Interviewer: The target is a VRR-NUC domain-containing protein from Acetobacter, possibly just one domain of it. What is the site like?

Designer: It is a patch of helices, strands and loops that mixes charged and hydrophobic side chains. Every structure and binding change here is computed, not measured.

Interviewer: The target sequence is: MSQHEEDRLHTFIWKAMQFMLPDDAVAWSNENRQCGPREGFRRKQRGCVPGVPDMVVNWKGRPLYIEIKTPKGTVSKVQRDMHKRLKAAGAAVAICRSLEDVVYFLETHDVPLKGAVMA

The starting binder, an antibody Fv, is: VH: QVQLVQSGAEVKKPGSSVKVSCKASGGSTDDIVFSWVRQAPGQGLEYLGWIIIDEGVTKYNEKFKGRVTITADKSTSTAYMELSSLRSEDTAVYYCARHEWDDDSPRFDIAYWGQGTMVTVSS VL: DVVMTQSPLSLPVTLGQPASISCRSSQSHVLPYGVNYHYWFQQRPGQSPRRLIYKDSNRSSGVPDRFSGSGSGTDFTLKISRVEAEDVGVYYCMQEYSARYTFGQGTKLEIK

Modelled complex:
Amino acid sequence: MSQHEEDRLHTFIWKAMQFMLPDDAVAWSNENRQCGPREGFRRKQRGCVPGVPDMVVNWKGRPLYIEIKTPKGTVSKVQRDMHKRLKAAGAAVAICRSLEDVVYFLETHDVPLKGAVMA
Amino acid sequence: QVQLVQSGAEVKKPGSSVKVSCKASGGSTDDIVFSWVRQAPGQGLEYLGWIIIDEGVTKYNEKFKGRVTITADKSTSTAYMELSSLRSEDTAVYYCARHEWDDDSPRFDIAYWGQGTMVTVSS
Amino acid sequence: DVVMTQSPLSLPVTLGQPASISCRSSQSHVLPYGVNYHYWFQQRPGQSPRRLIYKDSNRSSGVPDRFSGSGSGTDFTLKISRVEAEDVGVYYCMQEYSARYTFGQGTKLEIK
């Protein structure tokens, strides 16, 4: 049941990012969901690695990884270990539980987002 | 029980540079964020910038762009702030502050403050 | 860009009476789905600042419950329900937006 909530959050964030990312950013989602043994074997043979974050934004030569969780979702040890390795390799990584978290993360790293609103 | 200990007071001449250190102990050793804030005598607090130690990412107050450099040494949990081309109006207490990082969120909040380092700029 | 205006700048208060400090932001920085947060710090005479309130209304550990923060949009308030002698000092509000921080000018609280 929390998998469906996480998928909806992921989709919502992805759609919003299409309007917000600058033209010189390149982003995509990584497929990390469970699959049957046959497809799991094929993914490993092609170099898929457990714990890779759900999305990445590449901007100005730096990858910014986004792990999406629902407000109560847990981050696995495999994910936390991968986050440490990615940071050591020079990437930025954040756990994000809302679109506001994603906006904060990207702006913290100076990604110029479109559509800012002043009240 | 996070503690922040800063380097000692300094007296500097105009045109020189100063580098203040801040060492953190206690709390998490990963994902440490430091901010630098100053307070001129009898004045309010003025934000200088921050650094995420693990990533080397910095952000500066535009007022100090080009004069402030914030660096860090992750192995010692130490942040540094260097201010160049010193003027008499740079005379202030310089504080480091450590952010409280929620590892379930990209956000960080100023939570703990160092004791301050007095920098006096006089001819 | 952002200016944080505190009122009053000087606040003499009789022991045991309530005190209220206001803080107004010149702008509420709203991104698509973005959030601004406000903070309150206390600086006792001769000491470093100490965080009282984070993310609008949360009290930091060890802060007495006589301190409370509230507000929304551009207007924020710190209240002290009963001023005690140890509350003497300068109080600063701070706005966070996109990991940028701006302090107010400070409010000096004194006992009459």
């Amino acid at each position: 049941m929390s998998q469906h909530e996480e998928d909806r959050l992921h989709t919502f964030i992805w759609k919003a990012m299409q309007f917000m990312l600058p033209d010189d950013a390149v982003a995509w989602s990584n497929e990390n969901r469970q699959c049957g043994p046959r497809e799991g074997f094929r993914r490993k043979q092609r170099g898929c690695v457990p714990g890779v974050p759900d999305m990445v934004v590449n901007w100005k030569g730096r990858p910014l990884y986004i792990e999406i969780k629902t407000p109560k979702g847990t981050v696995s040890k495999v994910q936390r270990d991968m986050h440490k390795r990615l940071k050591a390799a020079g990437a930025a990584v954040a756990i994000c539980r809302s679109l506001e978290d994603v906006v904060y993360f990207l702006e913290t790293h100076d990604v110029p987002l479109k559509g800012a609103v002043m009240a | 029980q996070v503690q922040l200990v800063q380097s000692g007071a300094e007296v500097k001449k105009p045109g020189s540079s100063v580098k203040v250190s801040c060492k953190a102990s206690g709390g998490s050793t990963d994902d440490i964020v430091f901010s630098w804030v100053r307070q001129a005598p009898g004045q309010g607090l003025e934000y200088l910038g921050w650094i995420i130690i693990d990533e080397g990412v910095t952000k500066y107050n535009e007022k100090f762009k080009g004069r402030v450099t914030i660096t860090a040494d992750k192995s010692t949990s130490t942040a540094y702030m260097e201010l160049s081309s010193l003027r008499s109006e740079d005379t202030a207490v310089y504080y480091c502050a450590r952010h409280e990082w929620d590892d379930d969120s990209p956000r960080f909040d100023i939570a703990y403050w160092g004791q301050g380092t007095m920098v006096t700029v006089s001819s | 860009d952002v200016v944080m205006t505190q009122s009053p700048l000087s606040l003499p208060v009789t022991l045991g009476q309530p005190a209220s400090i206001s803080c107004r932001s010149s702008q509420s920085h709203v991104l698509p789905y973005g959030v601004n947060y406000h903070y309150w710090f206390q600086q006792r005479p001769g000491q470093s600042p100490r965080r009282l309130i984070y993310k609008d209304s949360n009290r930091s550990s060890g802060v007495p419950d006589r301190f409370s923060g509230s507000g929304s949009g551009t207007d924020f308030t710190l209240k002290i329900s009963r001023v005690e002698a140890e509350d003497v000092g300068v109080y600063y509000c701070m706005q966070e937006y996109s990991a940028r921080y701006t302090f107010g000018q400070g409010t000096k609280l004194e006992i009459k």

Numbering runs sequentially along each chain, with no antibody scheme. We call the best design so far the template, beginning with this one.

The first mutant combines heavy Ile52Leu in CDR-H2 with light Ser98Tyr in CDR-L3. The template has no reliable pose, so the old contacts are unknown. Would the mutant be predicted to bind more weakly or more strongly?

Designer: More weakly, most likely. It shifts a branch point at heavy 52 and adds a large ring at light 98, but its pose is also uncertain, so contacts offer no explanation. The template stays.

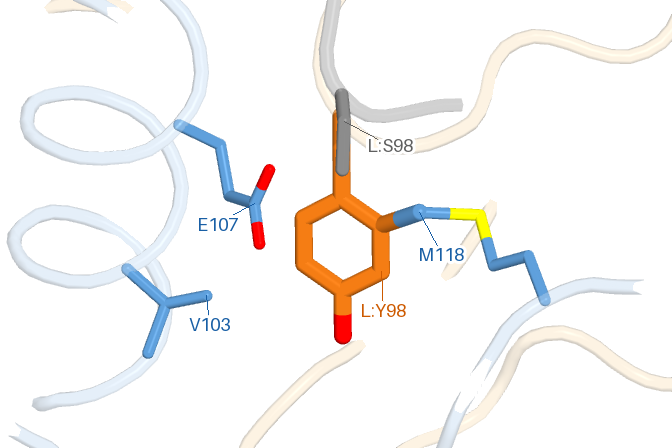
Light Ser98Tyr is shown with the old side chain gray, the new one orange, and target Val103, Glu107 and Met118 blue. In every panel, a dashed line is a polar contact in that particular model; a bond that most other predictions lack is treated as absent in the text.

Interviewer: Heavy Ser105Tyr enlarges a CDR-H3 residue whose contacts are likewise unknown. What's the predicted binding outcome?

Designer: A reduction, so we leave it. The ring may be too bulky, but without a dependable pose that is a guess.

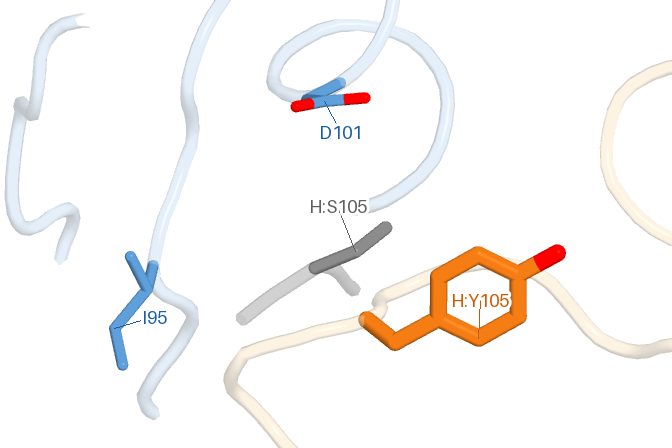
Heavy Ser105Tyr is shown with target Ile95 and Asp101.

Interviewer: Light Ser98Asn replaces that unplaced CDR-L3 serine with an amide. Is it tolerated without loss of predicted affinity?

Designer: Yes, and predicted affinity even improves. The binder now has a credible pose, with light Asn98 lying against target Tyr104 and Glu107 and hydrogen bonding to the glutamate. Asparagine plausibly offers a better-placed donor than serine without tyrosine's bulk. This becomes the template.

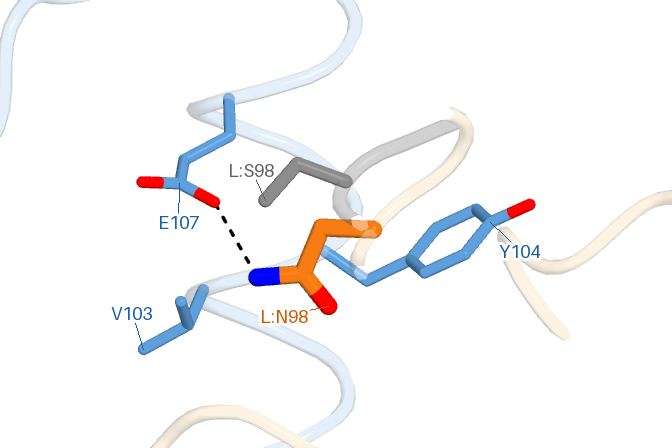
Light Ser98Asn is shown with target Val103, Tyr104 and Glu107.

Interviewer: Heavy Phe108, in CDR-H3, rests on target Tyr104 and Thr108, and its backbone hydrogen bonds to that tyrosine. With Phe108Ile, does the modelled binder become less sticky?

Designer: Yes, far less sticky in the prediction, and the pose becomes uncertain. A side chain branched near the backbone may be a poor substitute for the flat ring. Phenylalanine stays.

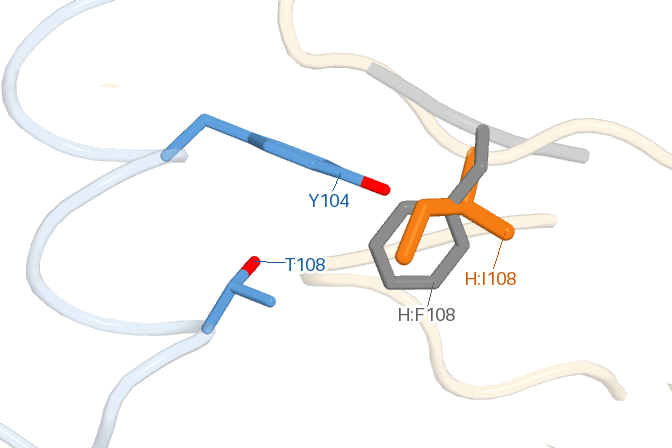
Heavy Phe108Ile is shown with target Tyr104 and Thr108.

Interviewer: Take heavy Phe34Ile with light Ala99Thr. The CDR-H1 phenylalanine has no lasting target contact, and the CDR-L3 alanine touches target Tyr104. Is predicted binding weaker or stronger?

Designer: Stronger, most likely, and both edits enter the template. Light Thr99 reaches target Thr108 as well as Tyr104. Heavy Ile34 remains out of steady contact, while heavy Glu55 loses its packing against target His109. Threonine may fill the interface better, or isoleucine may adjust the loop's support; their effects cannot be separated.

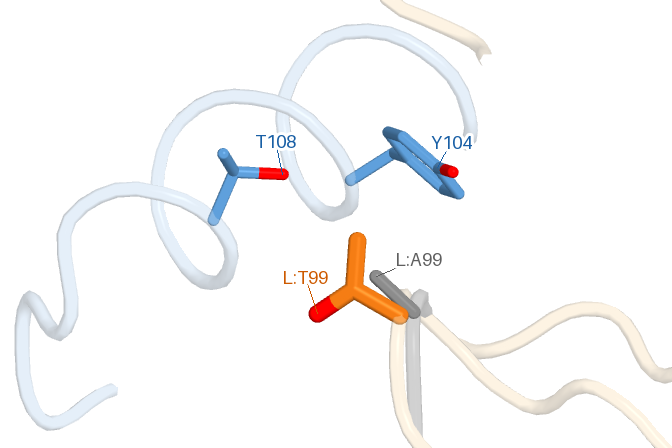
Light Ala99Thr is shown with target Tyr104 and Thr108.

Interviewer: Now heavy Arg107Gln with light Leu31Trp. The CDR-H3 arginine forms a salt bridge with target Asp101, hydrogen bonds to the backbone of target Glu100 and leans on target Tyr104. The CDR-L1 leucine meets target Ala116 and Val117. What happens to computed binding?

Designer: A large reduction, with no trustworthy pose, so neither edit is kept. Glutamine cannot make the salt bridge, and tryptophan may crowd the target loop. Either could be responsible.

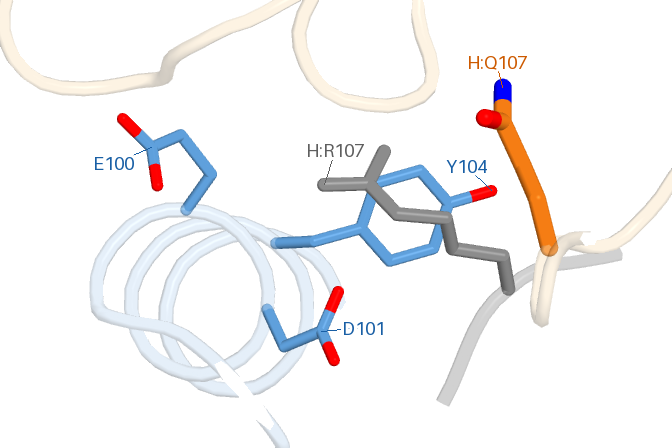
Heavy Arg107Gln is laid onto the earlier design's pose, with target Glu100, Asp101 and Tyr104.

Interviewer: Heavy Ser105 just grazes target Ile95, and light Pro32, in CDR-L1, brushes target Gly115. Are Ser105Thr and Pro32Asn together expected to preserve affinity?

Designer: No, much of the predicted affinity is lost, along with a reliable pose. Threonine's extra methyl could crowd one loop, or losing proline could loosen the other, but such faint contacts don't explain the drop. The template stands.

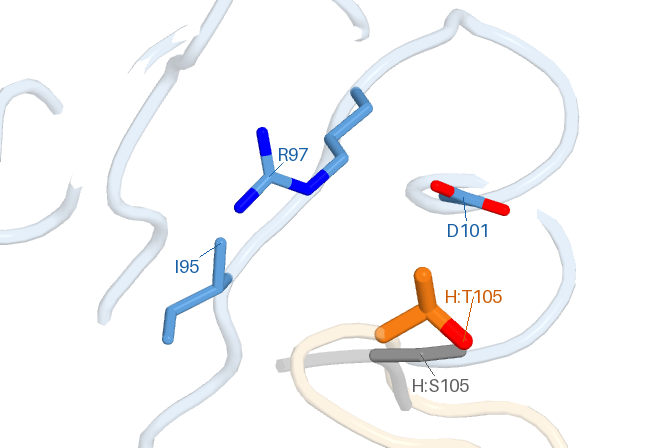
Heavy Ser105Thr is shown with target Ile95, Arg97 and Asp101.

Interviewer: Light Asn36Thr changes a CDR-L1 residue with no consistent target contact. Is the binder predicted to become less sticky?

Designer: No, it is predicted to become stickier, and this is the new template. Light Thr36 makes no consistent contact either, but its neighbours shift. Light Pro32 settles against target Gly115, light Tyr33 trades target Met20 and Val103 for Glu100, and light Leu31 leaves target Val117. I infer an indirect effect through loop shape.

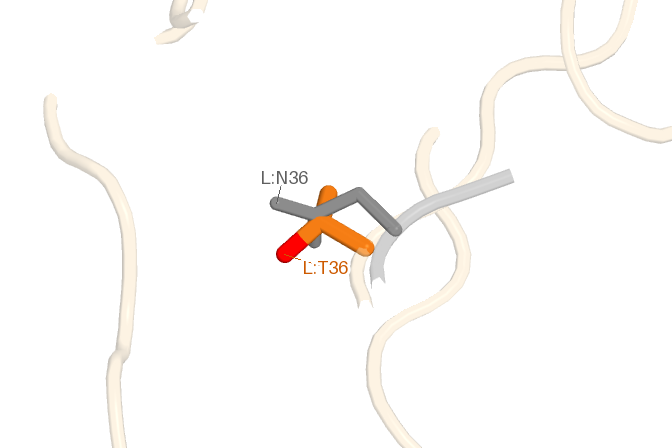
Light Asn36Thr is shown, with no target residue near enough to draw.

Interviewer: Heavy Trp50, in CDR-H2, lies against target Thr108. Would Trp50Gln make modelled binding weaker or stronger?

Designer: Weaker, most likely. Glutamine doesn't maintain that contact, and the salt bridge from heavy Lys59 to target Asp110 disappears too. The broad ring may both cover the threonine and position the lysine, and the template retains it.

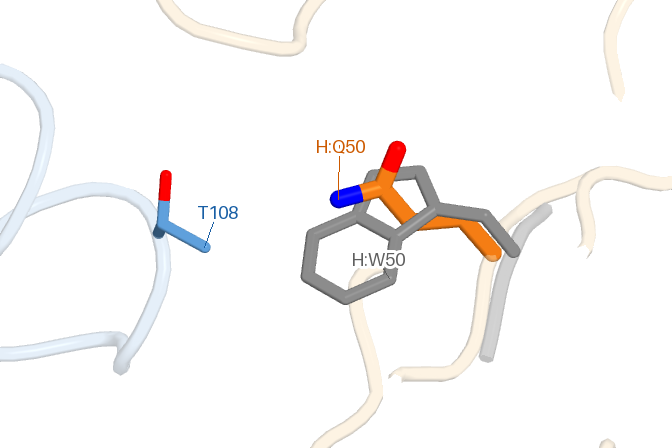
Heavy Trp50Gln is shown with target Thr108.

Interviewer: Consider heavy Asp104Glu with light Asn98Ser. The CDR-H3 aspartate forms salt bridges with target Arg80 and Arg97 and touches target Ile95. The asparagine still meets target Tyr104 and hydrogen bonds to target Glu107. What's the expected binding outcome?

Designer: A reduction, and both edits are dropped. Heavy Glu104 keeps both bridges and adds a backbone hydrogen bond to target Arg97, while heavy Asp103 gains a bridge to target Arg80. But the glutamate leaves target Ile95, and light Ser98 only touches target Glu107, without the hydrogen bond. Heavy Pro106 also loses target Tyr104, and light Tyr33 loses target Glu100. The added polar contacts apparently don't compensate, which fits the earlier preference for light Asn98.

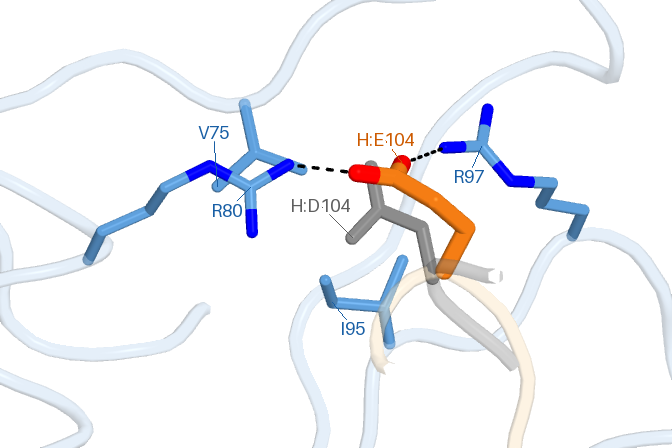
Heavy Asp104Glu is shown with target Val75, Arg80, Ile95 and Arg97.

Interviewer: Another mutant pairs heavy Asp102Glu with light Tyr33Gly. The CDR-H3 aspartate has no stable target contact, while the CDR-L1 tyrosine sits against target Phe12, Leu99 and Glu100. Is that tolerated without loss of computed affinity?

Designer: Yes, and computed affinity even improves, so both join the template. Heavy Glu102 has no stable contact either. Light Gly33 only skims target Leu99, Glu100 and Val103, but light Pro32 gains target Met20. Removing the ring may let the loop settle better, though the heavy edit could also contribute.

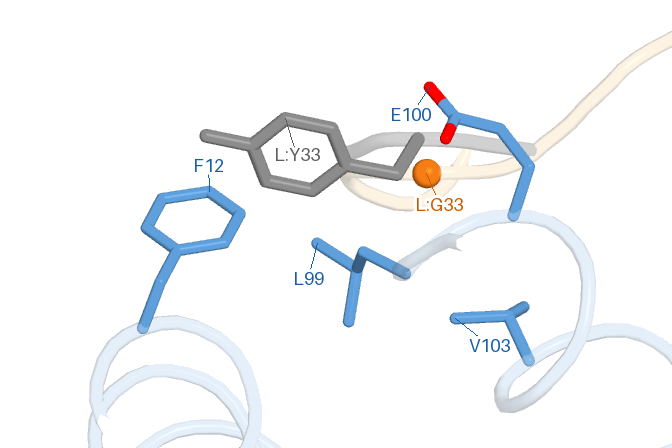
Light Tyr33Gly is shown with target Phe12, Leu99, Glu100 and Val103.

Interviewer: What about heavy Arg107Gln alone? The arginine still engages target Glu100, Asp101 and Tyr104. Does the modelled binder become less sticky?

Designer: Yes, far less sticky by prediction, and it cannot be placed reliably. This edit is damaging by itself, probably because the neutral amide cannot pair charges with target Asp101. Arginine stays.

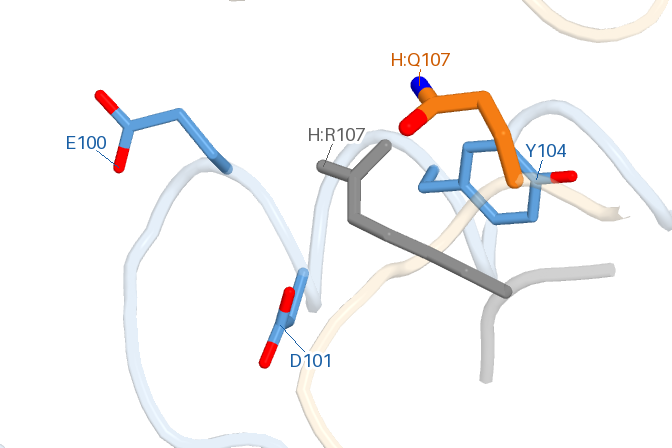
Heavy Arg107Gln is overlaid on the earlier design's pose, beside target Glu100, Asp101 and Tyr104.

Interviewer: Heavy Arg107Leu offers those same partners a hydrophobic side chain. Would predicted binding be weaker than the template's, or stronger?

Designer: Much weaker, most likely, again without a dependable pose, so the template is unchanged. With both polar and hydrophobic replacements falling short, arginine's charge and reach seem to matter.

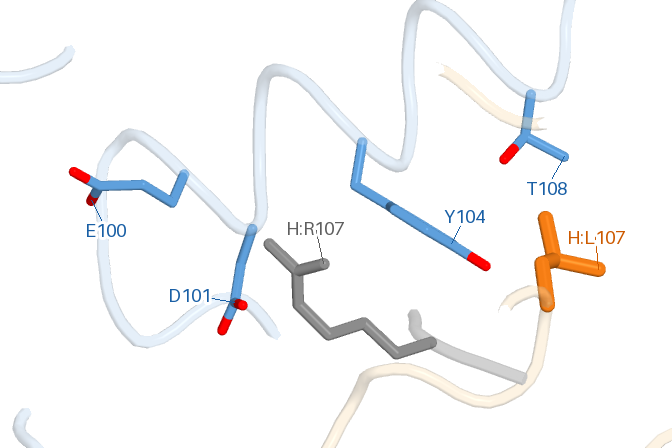
Heavy Arg107Leu is laid onto the earlier design's pose, with target Glu100, Asp101, Tyr104 and Thr108.

Interviewer: Now heavy Ser105Ala with light Gly33Tyr. The serine grazes target Ile95, and the glycine skims target Leu99, Glu100 and Val103. What's the computed binding outcome?

Designer: A large reduction, and neither is kept. Heavy Ala105 still grazes the isoleucine, light Tyr33 meets target Met20 and Leu99, and heavy Phe108 regains packing against target Tyr104. However, heavy Pro106 and light Asn98 lose that tyrosine, and light Leu31 loses target Leu113. The restored ring may displace the binder, though losing serine's hydroxyl could matter too.

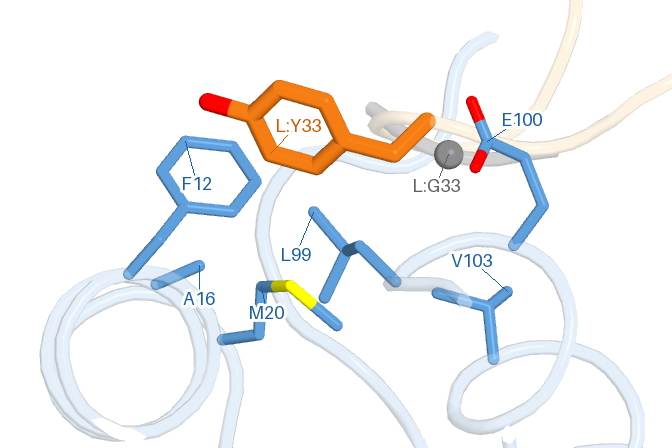
Light Gly33Tyr is shown with target Phe12, Ala16, Met20, Leu99, Glu100 and Val103.

Interviewer: In the template, heavy Phe108 touches target Thr108 and keeps its backbone hydrogen bond to target Tyr104. Is Phe108Trp tolerated without loss of predicted affinity?

Designer: No, predicted affinity falls sharply and the pose is uncertain. Since isoleucine also fares badly, the position seems to need phenylalanine's particular size and shape. We keep it.

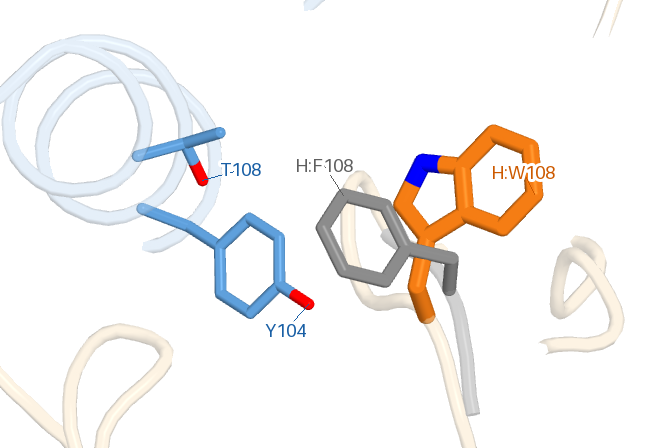
Heavy Phe108Trp is laid onto the earlier design's pose, with target Tyr104 and Thr108.

Interviewer: In CDR-L1, light Val30 brushes target Gly115, Ala116 and Val117, and light Pro32 rests on target Met20 and Gly115. With Val30Leu and Pro32Trp, is the binder expected to be less sticky?

Designer: No, about equally sticky in the prediction, so the template stays. Light Leu30 and Trp32 form backbone-to-backbone hydrogen bonds with target Val117 and Gly115, respectively. The tryptophan also spreads across target Phe12, Ala16, Phe19, Met20 and Leu99. These added contacts don't explain the tie; perhaps losing proline's rigidity offsets them.

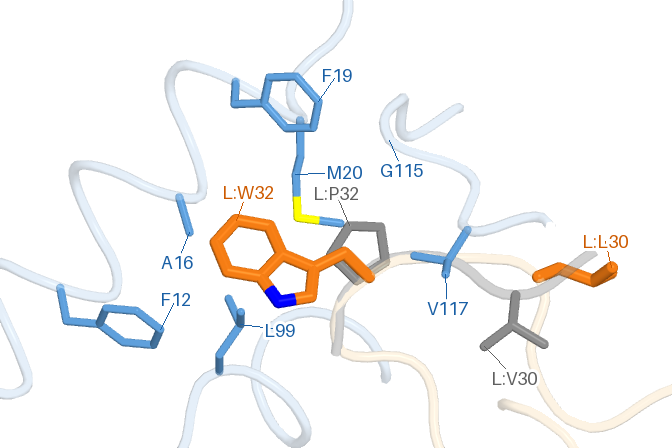
Light Pro32Trp and Val30Leu are shown with target Phe12, Ala16, Phe19, Met20, Leu99, Gly115 and Val117.

Interviewer: Which design ranks best overall?

Designer: The one carrying heavy Phe34Ile and Asp102Glu with light Tyr33Gly, Asn36Thr, Ser98Asn and Ala99Thr. Its predicted binding is far better than the start's, with moderate confidence in the interface.

Its sequence is: VH: QVQLVQSGAEVKKPGSSVKVSCKASGGSTDDIVISWVRQAPGQGLEYLGWIIIDEGVTKYNEKFKGRVTITADKSTSTAYMELSSLRSEDTAVYYCARHEWEDDSPRFDIAYWGQGTMVTVSS VL: DVVMTQSPLSLPVTLGQPASISCRSSQSHVLPGGVTYHYWFQQRPGQSPRRLIYKDSNRSSGVPDRFSGSGSGTDFTLKISRVEAEDVGVYYCMQEYNTRYTFGQGTKLEIK

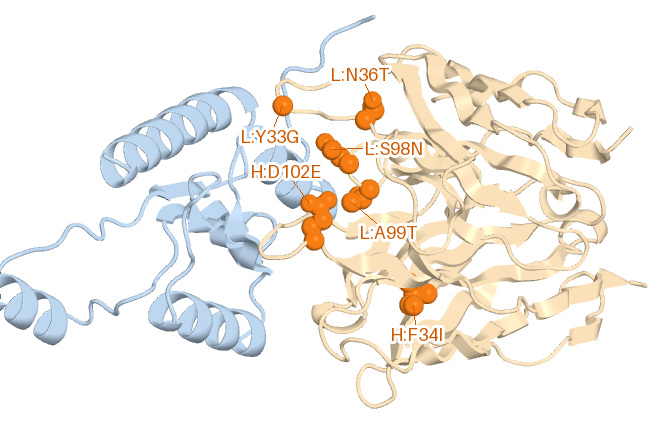
The whole final complex is shown with the target pale blue, the binder pale orange, and side chains that differ from the start as orange spheres.

Interviewer: So what does this target want from a binder?

Designer: The predictions favor a close fit around the target helix bearing Asp101, Tyr104, Glu107 and Thr108. That means a long positive side chain at heavy Arg107, a phenyl ring at heavy Phe108, a broad aromatic at heavy Trp50 and a hydrogen-bonding amide at light Asn98. Heavy Pro106 and light Thr99 add compact packing.

Around that core, the modelled charges are complementary. Heavy Asp31, Glu55, Asp104 and Lys59 pair with target Lys87, Arg62, Arg80 and Asp110, respectively, and light Arg100 pairs with target Glu107, though none is tested alone. In CDR-L1, light Leu31 and Pro32 provide hydrophobic cover for target Met20, and the predictions favor threonine at light 36 and, less certainly, glycine at light 33.

They argue against neutralizing heavy Arg107, reshaping heavy Phe108, trading heavy Trp50 for glutamine, or putting tyrosine at heavy 105 or light 98. Extra contacts alone are no assurance of better predicted binding.